# Shaping a nanobody against the mannitol repressor

Target, the mannitol repressor: MKELDEFIEANPHLKDFFPFLELLNKESHRGQVLISSSYLEEQLGQMLQAFFLKSPKAKKLVEGGYAPLQSFSARITTCFLLGLISEDERHDLDLIRDVRNEFAHKIHTTFETQCIASRCEQLKHQAFAEKDEVKMPAFAQFSTAATSLILHLVNRPHYVGKRRCEFQNWKY

Starting nanobody, numbered sequentially along the chain: EVQLVESGGGVVQPGGSLRLSCVASRIIVGLSHMAWYRQTPGNQRDWLATIALNGYLRYADSVKGRFTVSRDNAKNTVYLQMNSLRPEDTALYYCRDKDYDYWGQGTLVTVSS

Predicted starting complex, target first:
């Protein structure tokens, strides 16, 4: 534990990551989709609030009923247009949202469902495959990409906050 | 600096078993996609097994059923359990962090009667 404990002390934002991943991996396939996508959606909301001017209006824009940026789709698009996530991150977040929507609204959805399998094949944040590697099943494609994005975005709000939007001095 | 240090290699008879270890420093094995490779003289490195960030396992056909990859995050270590070893498994075995492309120095496995 010595090496991991020292690393966590230097990167305290990761102290909950391994326990979270452990709990996530024990969930059903549907549970993993819903929990991982909810985590990513929350992180995008935190990134937006870290970027916007410090104001109660920022929270009202992002959280709560009827907030314009409460939805996963709105958060993905806005983070991308503000340059807070990459094109590859946006691409995979859109696919994850679509998979989440199928699992959330249709009780018969599984990773063998054709539209789910097709979306998982398009995910970019997978472990790169060696030339000889067989293709992973759709669940593994999804789980790998979602876990990679969680790791990439777990501390992103902190870095975004260092580049928070600033008031400009506009002339009349 | 990142280091991956393989150990556990040695000489073993055909049909025997060995367990290789890859101890990491300055990276955390549970935060990367980790893999094992081997190389015989005059040949390119062959991929053997991957443990994905999320724990999903993949194996090359040549070792499937005989080799098992695992990791212990508490010890920051990746293992390769090799069973039913054959003379053609004789090689230098390497651990790799696939996300940042770090390699260990290798550990030699010799399978001979």
């Amino acid at each position: 534990m010595k090496e991991l404990d020292e690393f966590i002390e230097a990167n305290p934002h990761l102290k909950d990551f391994f326990p979270f991943l452990e709990l996530l991996n024990k969930e059903s396939h549907r549970g993993q989709v819903l929990i991982s996508s909810s985590y990513l959606e929350e992180q995008l909301g935190q990134m937006l609030q870290a970027f916007f001017l410090k104001s109660p209006k920022a929270k009202k824009l992002v959280e709560g009923g009827y907030a314009p940026l409460q939805s996963f789709s709105a958060r993905i698009t806005t983070c991308f247009l503000l340059g807070l996530i990459s094109e590859d991150e946006r691409h995979d977040l859109d696919l994850i949202r679509d998979v989440r929507n199928e699992f959330a609204h249709k009780i018969h959805t599984t990773f063998e469902t054709q539209c789910i399998a097709s979306r998982c094949e398009q995910l970019k944040h997978q472990a790169f495959a060696e030339k000889d590697e067989v293709k992973m099943p759709a669940f593994a494609q999804f789980s790998t990409a979602a876990t990679s994005l969680i790791l990439h975005l777990v501390n992103r709000p902190h870095y975004v906050g260092k580049r928070r939007c600033e008031f400009q001095n506009w002339k009349y | 600096e990142v280091q991956l240090v393989e150990s556990g290699g040695g000489v073993v008879q055909p049909g025997g078993s060995l367990r290789l270890s890859c101890v990491a420093s300055r990276i955390i094995v549970g935060l990367s996609h980790m893999a094992w490779y081997r190389q015989t003289p005059g040949n390119q490195r062959d991929w053997l097994a991957t443990i994905a960030l999320n724990g999903y396992l993949r194996y090359a056909d040549s070792v499937k059923g005989r080799f098992t990859v695992s990791r212990d995050n508490a010890k920051n270590t990746v293992y390769l359990q090799m069973n039913s070893l054959r003379p053609e498994d004789t090689a230098l075995y390497y651990c790799r962090d696939k996300d940042y492309d770090y390699w260990g120095q290798g550990t030699l496995v010799t399978v001979s009667s």

All structures and binding outcomes here are computed predictions, and none has been measured.

## Step 1: L31W and R58Y

How does binding shift, if at all, with L31W and R58Y?

Result: Predicted binding shifts sharply downward, and the starting design stays. In CDR1, L31 rests against the target's hydrophobic F7, F17, F18 and L151. In CDR2, R58 lies against target M136 and forms a salt bridge with E133. The mutant has no reliable placement on the target. Crowding by tryptophan or loss of the charge pair could each be responsible.

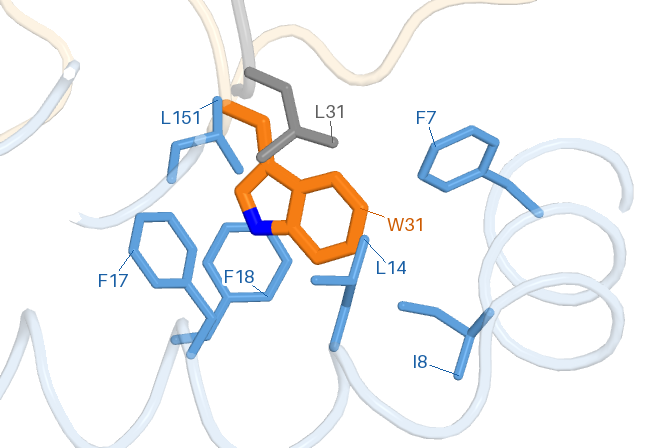
L31W, with the old side chain in gray, the new one in orange, and target F7, I8, L14, F17, F18 and L151 in blue. The close-ups each come from a single predicted structure, whose polar contacts are dashed; the text counts only contacts that most of the models share.

## Step 2: H33W

Is the H33W variant going to bind the target worse?

Result: No, it is predicted to bind about equally, and it is not kept. H33 in CDR1 contacts target A127 and T144. The larger tryptophan also reaches M136, but the binder's N54 loses its hydrogen bond to T144. The gain and the loss may cancel.

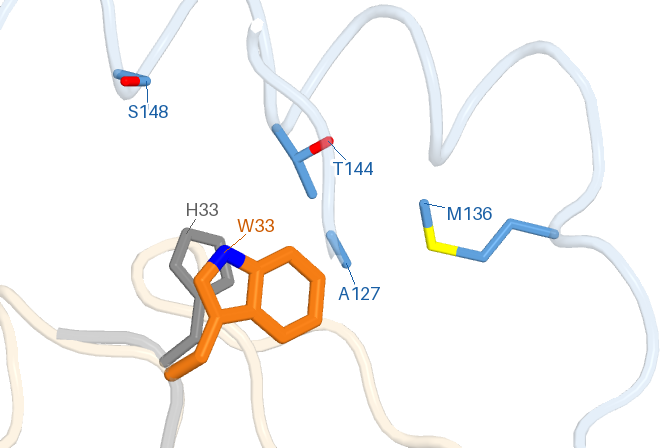
H33W beside target A127, M136, T144 and S148.

## Step 3: I28Y and L53Y

Briefly, what do I28Y and L53Y do to binding?

Result: They greatly impair predicted binding and are dropped. I28 in CDR1 sits against target E3, L4 and F7, while L53 in CDR2 meets target T147 and S148. With both tyrosines, no dependable complex emerges. These helical surfaces may lack room for a bulky ring with a polar tip, though neither mutation is tested alone.

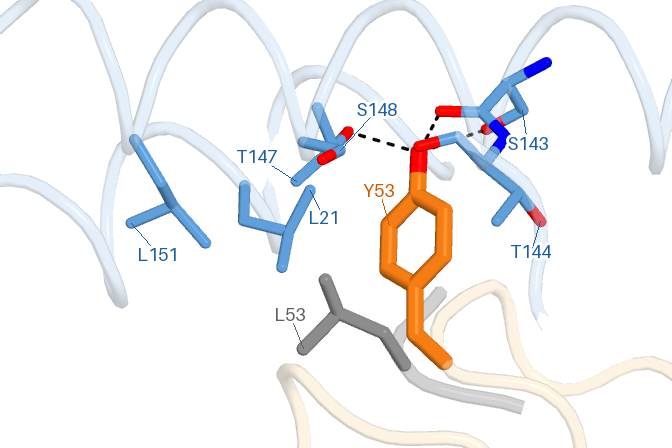
L53Y with target L21, S143, T144, T147, S148 and L151.

## Step 4: R26D and R96E

Would R26D and R96E make a stronger or weaker binder?

Result: Weaker, by prediction, so the starting design stands. R26 in CDR1 only grazes target E3, while R96 in CDR3 forms a salt bridge with target E130. The mutant cannot be placed with confidence. Both mutations put negative charge where an arginine faces a glutamate, so repulsion is a plausible cause.

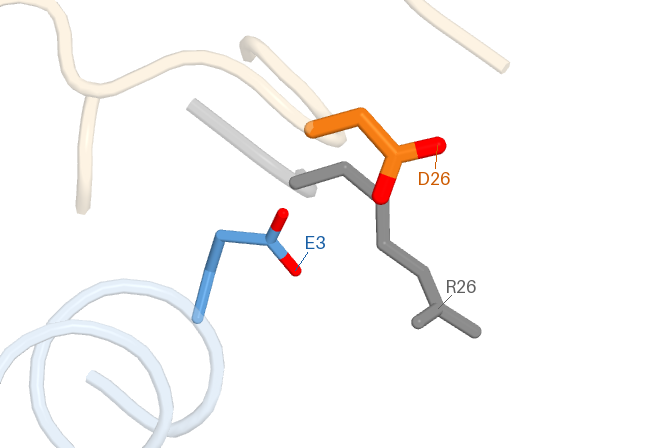
R26D near target E3.

## Step 5: V29L and H33N

Which way, if any, does binding move with V29L and H33N?

Result: Predicted binding moves upward, and this becomes the best design so far. CDR1 position 29 makes no consistent target contact as either valine or leucine. N33 keeps the histidine's contact with target A127 but gives up T144. The binder's Y37 and R58 also stop packing against target E130 and E133, respectively. These contacts do not explain the gain.

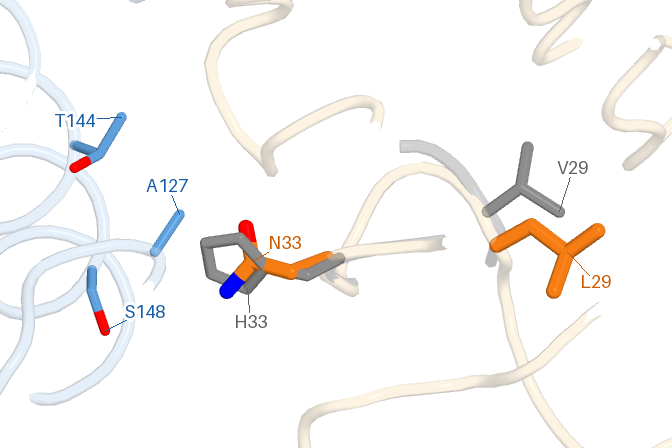
H33N and V29L with target A127, T144 and S148.

## Step 6: N54D and R58Y

Will the variant with N54D and R58Y bind worse?

Result: Yes, far worse in the prediction, and both are discarded. N54 in CDR2 hydrogen-bonds to target S143 and, through its backbone, to N25, while nestling against T144 and T147. R58 rests on target M136. The mutant has no trustworthy bound arrangement. Aspartate adds charge and cannot donate a side-chain hydrogen bond, which may suit this neutral patch poorly, but R58Y could also be at fault.

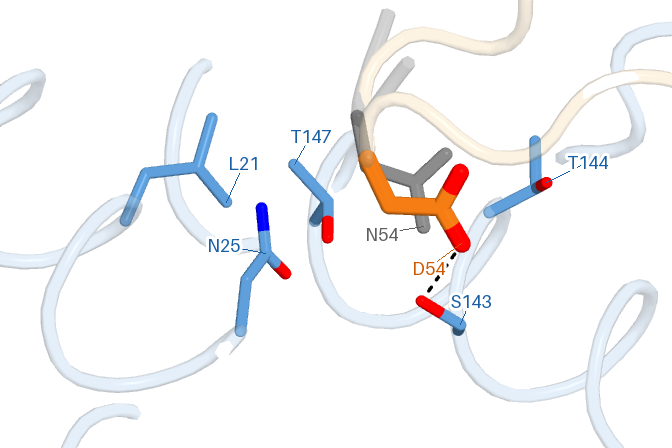
N54D among target L21, N25, S143, T144 and T147.

## Step 7: R26G and I27P

In short, how do R26G and I27P affect binding?

Result: They improve predicted binding, and both are carried forward. R26's faint contact with target E3 disappears, and neither new CDR1 residue steadily touches the target. Instead, the nanobody repositions. Its N33 gains a hydrogen bond to the backbone of target H125, and its T50 settles against A127 and F128. Meanwhile, binder I28 leaves target L4, and binder L31 leaves F17 and F18. A flexible glycine beside a rigid proline may reshape the loop and so favor the new fit.

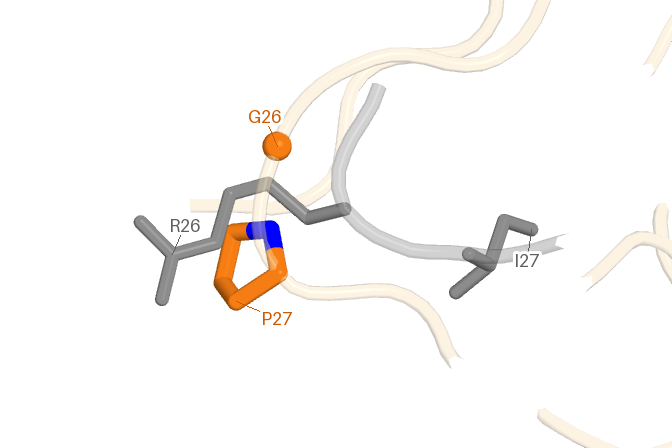
I27P and R26G, with the old binder laid onto the new pose and no target residue close enough to draw.

## Step 8: S32R and R58I

With S32R and R58I, would you call the binder stronger or weaker?

Result: Weaker, as modelled, and neither is kept. S32 in CDR1 brushes target L151, whereas R32 finds no steady partner. R58 now contacts target F128, V134 and M136, and isoleucine gives up V134. The binder moves, bringing its L31 against target F7, F18 and L151 but breaking the N33 hydrogen bond to target H125. Its W47 also leaves target D132, and its T50 leaves A127. Partly undoing the fit from step 7 may be the cost.

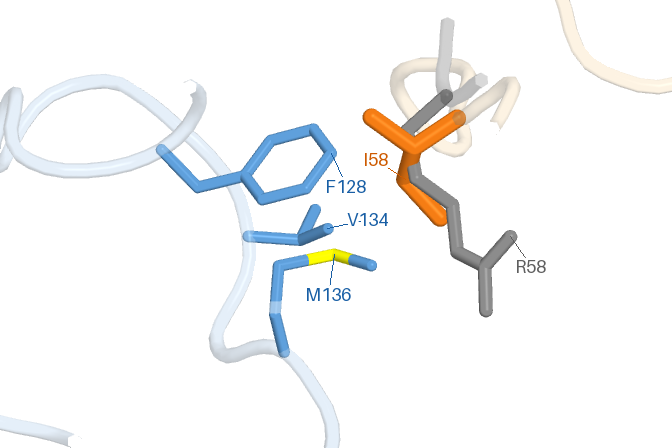
R58I beside target F128, V134 and M136.

## Step 9: A52P and L53Y

Does binding shift with A52P and L53Y, and if so, how?

Result: It shifts far downward in the prediction, and the pair is dropped. In CDR2, A52 sits against target T144, and L53 now fits among target F17, L21, T147 and L151. No reliable complex is found for the mutant. Proline may distort the loop, or tyrosine may overfill the leucine's largely hydrophobic site.

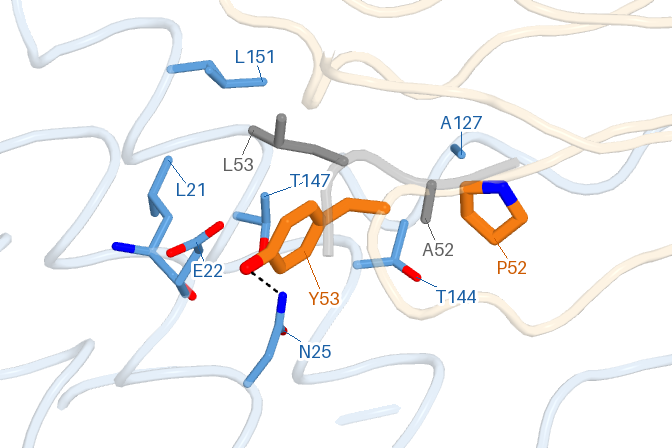
L53Y and A52P with target L21, E22, N25, A127, T144, T147 and L151.

## Step 10: L53K

Is L53K going to make binding worse?

Result: Yes, predicted binding is much worse, so leucine stays. With lysine replacing the side chain that meets target F17, L21, T147 and L151, the binder has no convincing placement. This mutation isolates position 53, and the likely problem is burying a charge among mostly nonpolar neighbors.

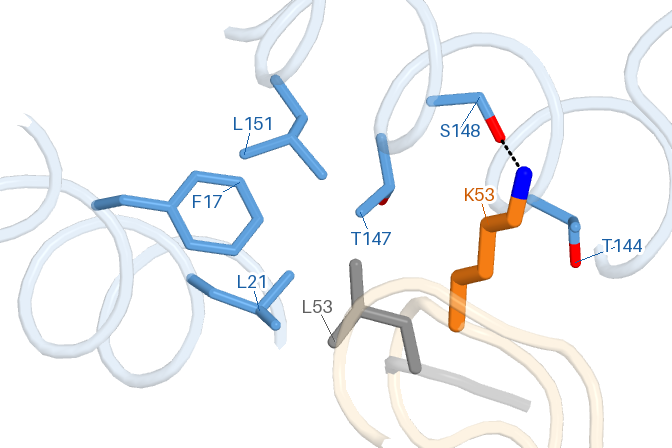
L53K among target F17, L21, T144, T147, S148 and L151.

## Step 11: R58A

Briefly, what does R58A mean for binding?

Result: It improves predicted binding and joins the best design so far. Alanine keeps contact with target F128 and V134 while letting go of M136, as does the binder's Y56. Over in CDR1, the G26 backbone gains a hydrogen bond to target E3, and P27 meets target F7. A methyl group seems sufficient for this hydrophobic patch, and removing the long, charged arginine may let the whole binder seat better.

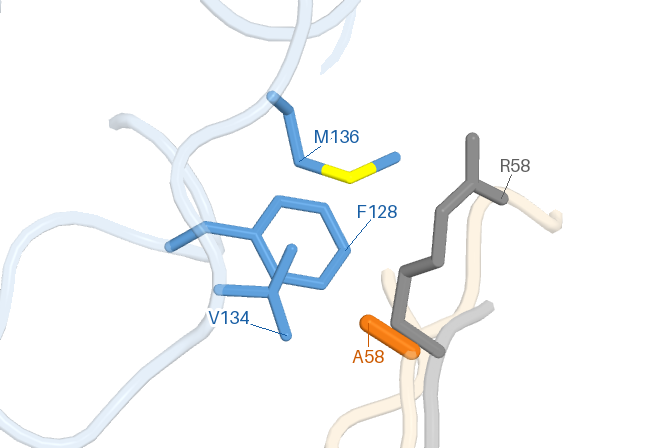
R58A beside target F128, V134 and M136.

## Step 12: T50M and A58M

Would T50M and A58M leave the binder stronger or weaker?

Result: Much weaker, by prediction, and both are rejected. T50 in CDR2 touches target A127 and F128 and hydrogen-bonds to E133. Methionine keeps the packing but lacks the hydroxyl for that bond. M58 trades target F128 for M136. The binder shifts, and its L31 gains target F17, F18 and L151, while its G26 loses E3 and its P27 and L29 lose F7. Both the missing hydrogen bond and the added bulk may contribute.

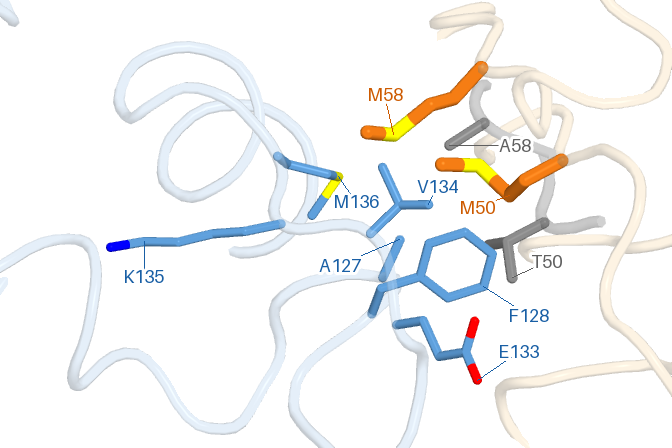
T50M and A58M with target A127, F128, E133, V134, K135 and M136.

## Step 13: L57I

How, if at all, does L57I shift binding?

Result: Computed binding shifts downward, and L57 stays. Either side chain at this CDR2 position only skims target F128 and M136. The losses appear in CDR1, where G26 no longer bonds to target E3 and L29 leaves target F7. Branching closer to the backbone may alter how the binder sits, but the local contacts offer no explanation.

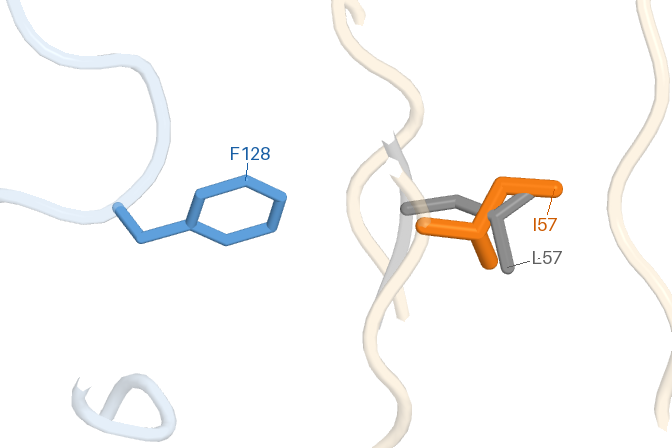
L57I near target F128.

## Step 14: G30A

Will the G30A variant bind the target worse?

Result: No, predicted binding is about equal, and G30 is retained. Alanine turns this CDR1 residue's glancing contact with target F18 and L151 into real packing, and binder Y56 gains target M136. However, neighboring L29 loses those same F18 and L151 contacts, and binder N54 loses its hydrogen bond to the target's S143 backbone. Packing seems merely to be redistributed.

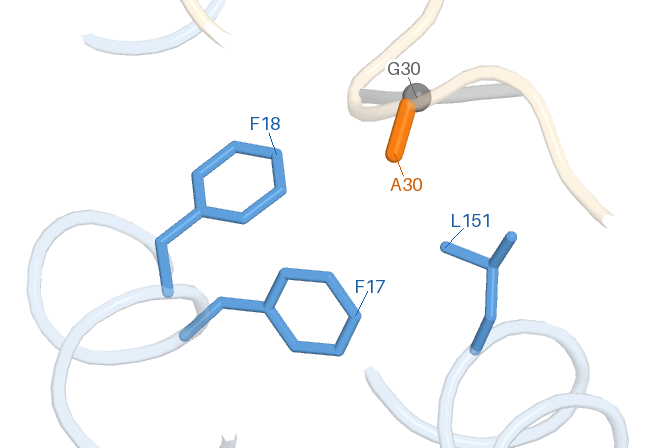
G30A beside target F17, F18 and L151.

## Step 15: I28W and A58M

In brief, what is the effect of I28W and A58M on binding?

Result: They impair predicted binding and are set aside. I28 lightly touches target L4 and F7, whereas tryptophan grazes N11, H13 and Y159. M58 adds target M136 to the alanine's contacts. Despite other gains, such as binder L53 on target F17, the binder's G26, P27 and L29 lose target E3, F7 and L14, respectively. Either larger side chain could be unsettling CDR1.

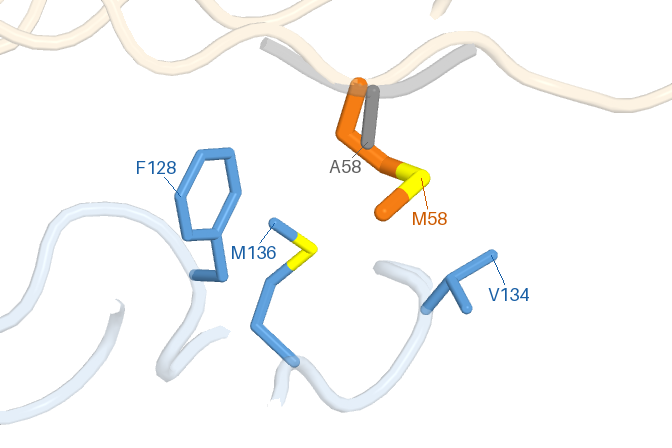
A58M beside target F128, V134 and M136.

## Step 16: P27W and D99N

If P27W and D99N are made, is the binder stronger or weaker?

Result: It is expected to be weaker, and neither is kept. P27 rests on target F7, and D99 in CDR3 hydrogen-bonds to target S148 and H152. Neither replacement holds a steady contact. CDR1 also rearranges, with I28 and L31 gaining contacts as G26 and L29 lose them. The charged aspartate may be the better hydrogen-bond acceptor here, though losing proline's rigidity could matter as much.

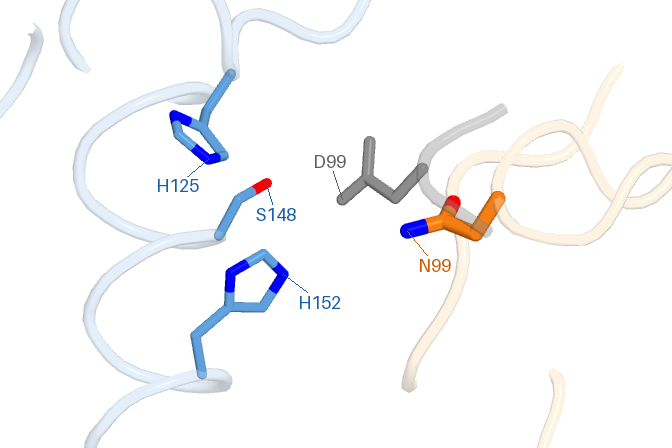
D99N with target H125, S148 and H152.

## Step 17: P27L and S32G

Where, if anywhere, do P27L and S32G move binding?

Result: Upward in the prediction, making this the best design so far. L27 lies against target E3, replacing the proline's contact with F7. G32 gives up the serine's hydrogen bond to target S148 and only brushes L151, while binder L29 loses target F18 and L151. The contacts do not account for the gain, although a more flexible CDR1 may fit with less strain.

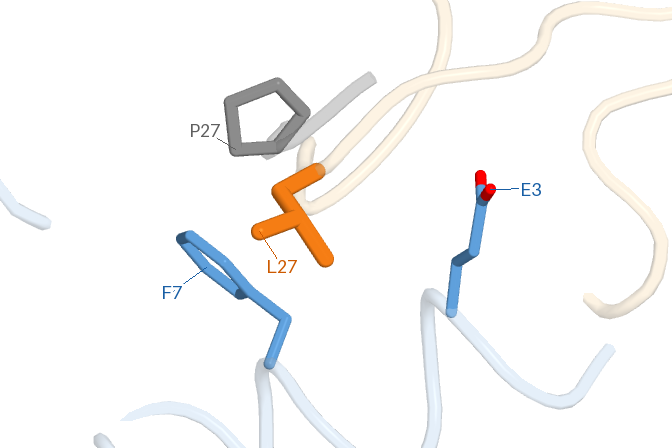
P27L beside target E3 and F7.

## Step 18: A58V and Y59F

Is the variant with A58V and Y59F going to bind worse?

Result: Yes, it is predicted to bind worse, and both are dropped. Valine keeps target F128 and V134 and adds M136. Next door in CDR2, residue 59 scarcely reaches target V134 with or without its hydroxyl. The decline fits a preference for a small residue at 58, but Y59F cannot be excluded.

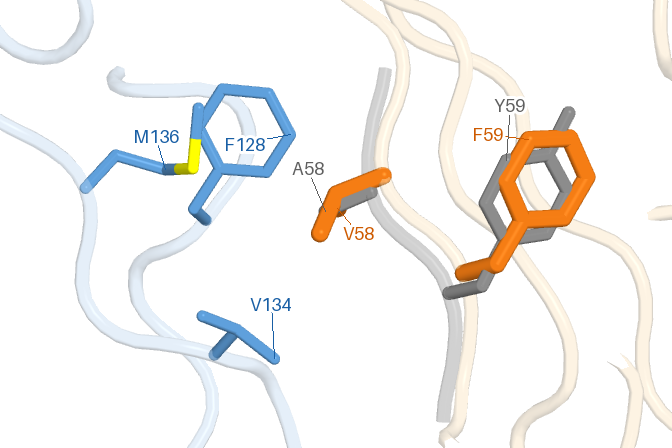
A58V and Y59F with target F128, V134 and M136.

## The final design

The best design overall comes from step 17 and is predicted to bind far better than the start, with a confidently modelled interface. It carries R26G, I27L, V29L, S32G, H33N and R58A.

Final sequence: EVQLVESGGGVVQPGGSLRLSCVASGLILGLGNMAWYRQTPGNQRDWLATIALNGYLAYADSVKGRFTVSRDNAKNTVYLQMNSLRPEDTALYYCRDKDYDYWGQGTLVTVSS

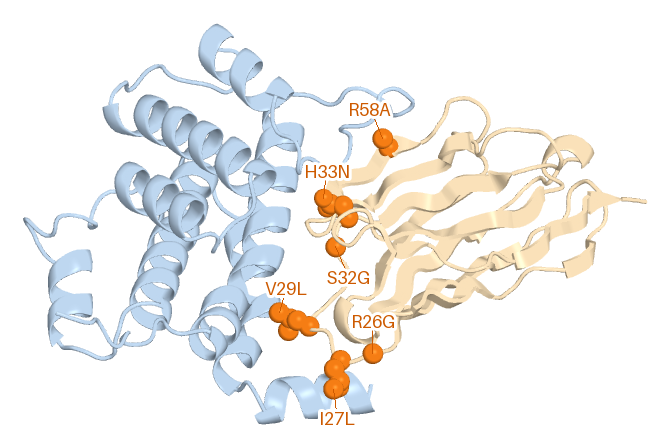
The final complex, with the target in pale blue, the binder in pale orange and side chains that differ from the start as orange spheres.

## What this target wants from a binder

The predictions favor a closely fitting CDR2. Leucine suits binder position 53, against target L21, T147 and L151. Nearby, the binder keeps a small A52 on target T144, a neutral N54 bonding to N25 and S143, and a hydroxyl-bearing T50 bonding to E133. Its aromatic Y56 covers target F128, F139, A140 and T144. At binder position 58, alanine is favored over arginine.

Polar partners complement the target's acidic loop, with binder Y37 and R96 engaging E130, and binder W47 and K98 engaging E133. The binder's N33 bonds to the backbone of target H125, and its acidic D99 to S148 and H152. The favored CDR1 has glycines at 26 and 32, L27 against target E3, and L29 on the hydrophobic F7, L14 and F17. The CDR1 mutations arrive in pairs, so their individual worth is unknown.

The predictions argue directly against lysine at binder position 53 and isoleucine at 57. Paired mutations suggest, less certainly, avoiding large aromatics at 27, 28, 31 and 53, acids at 26, 54 and 96, and extra bulk at 50 and 58. Added contact alone does not reliably improve predicted binding, since a local gain often comes with a loss elsewhere.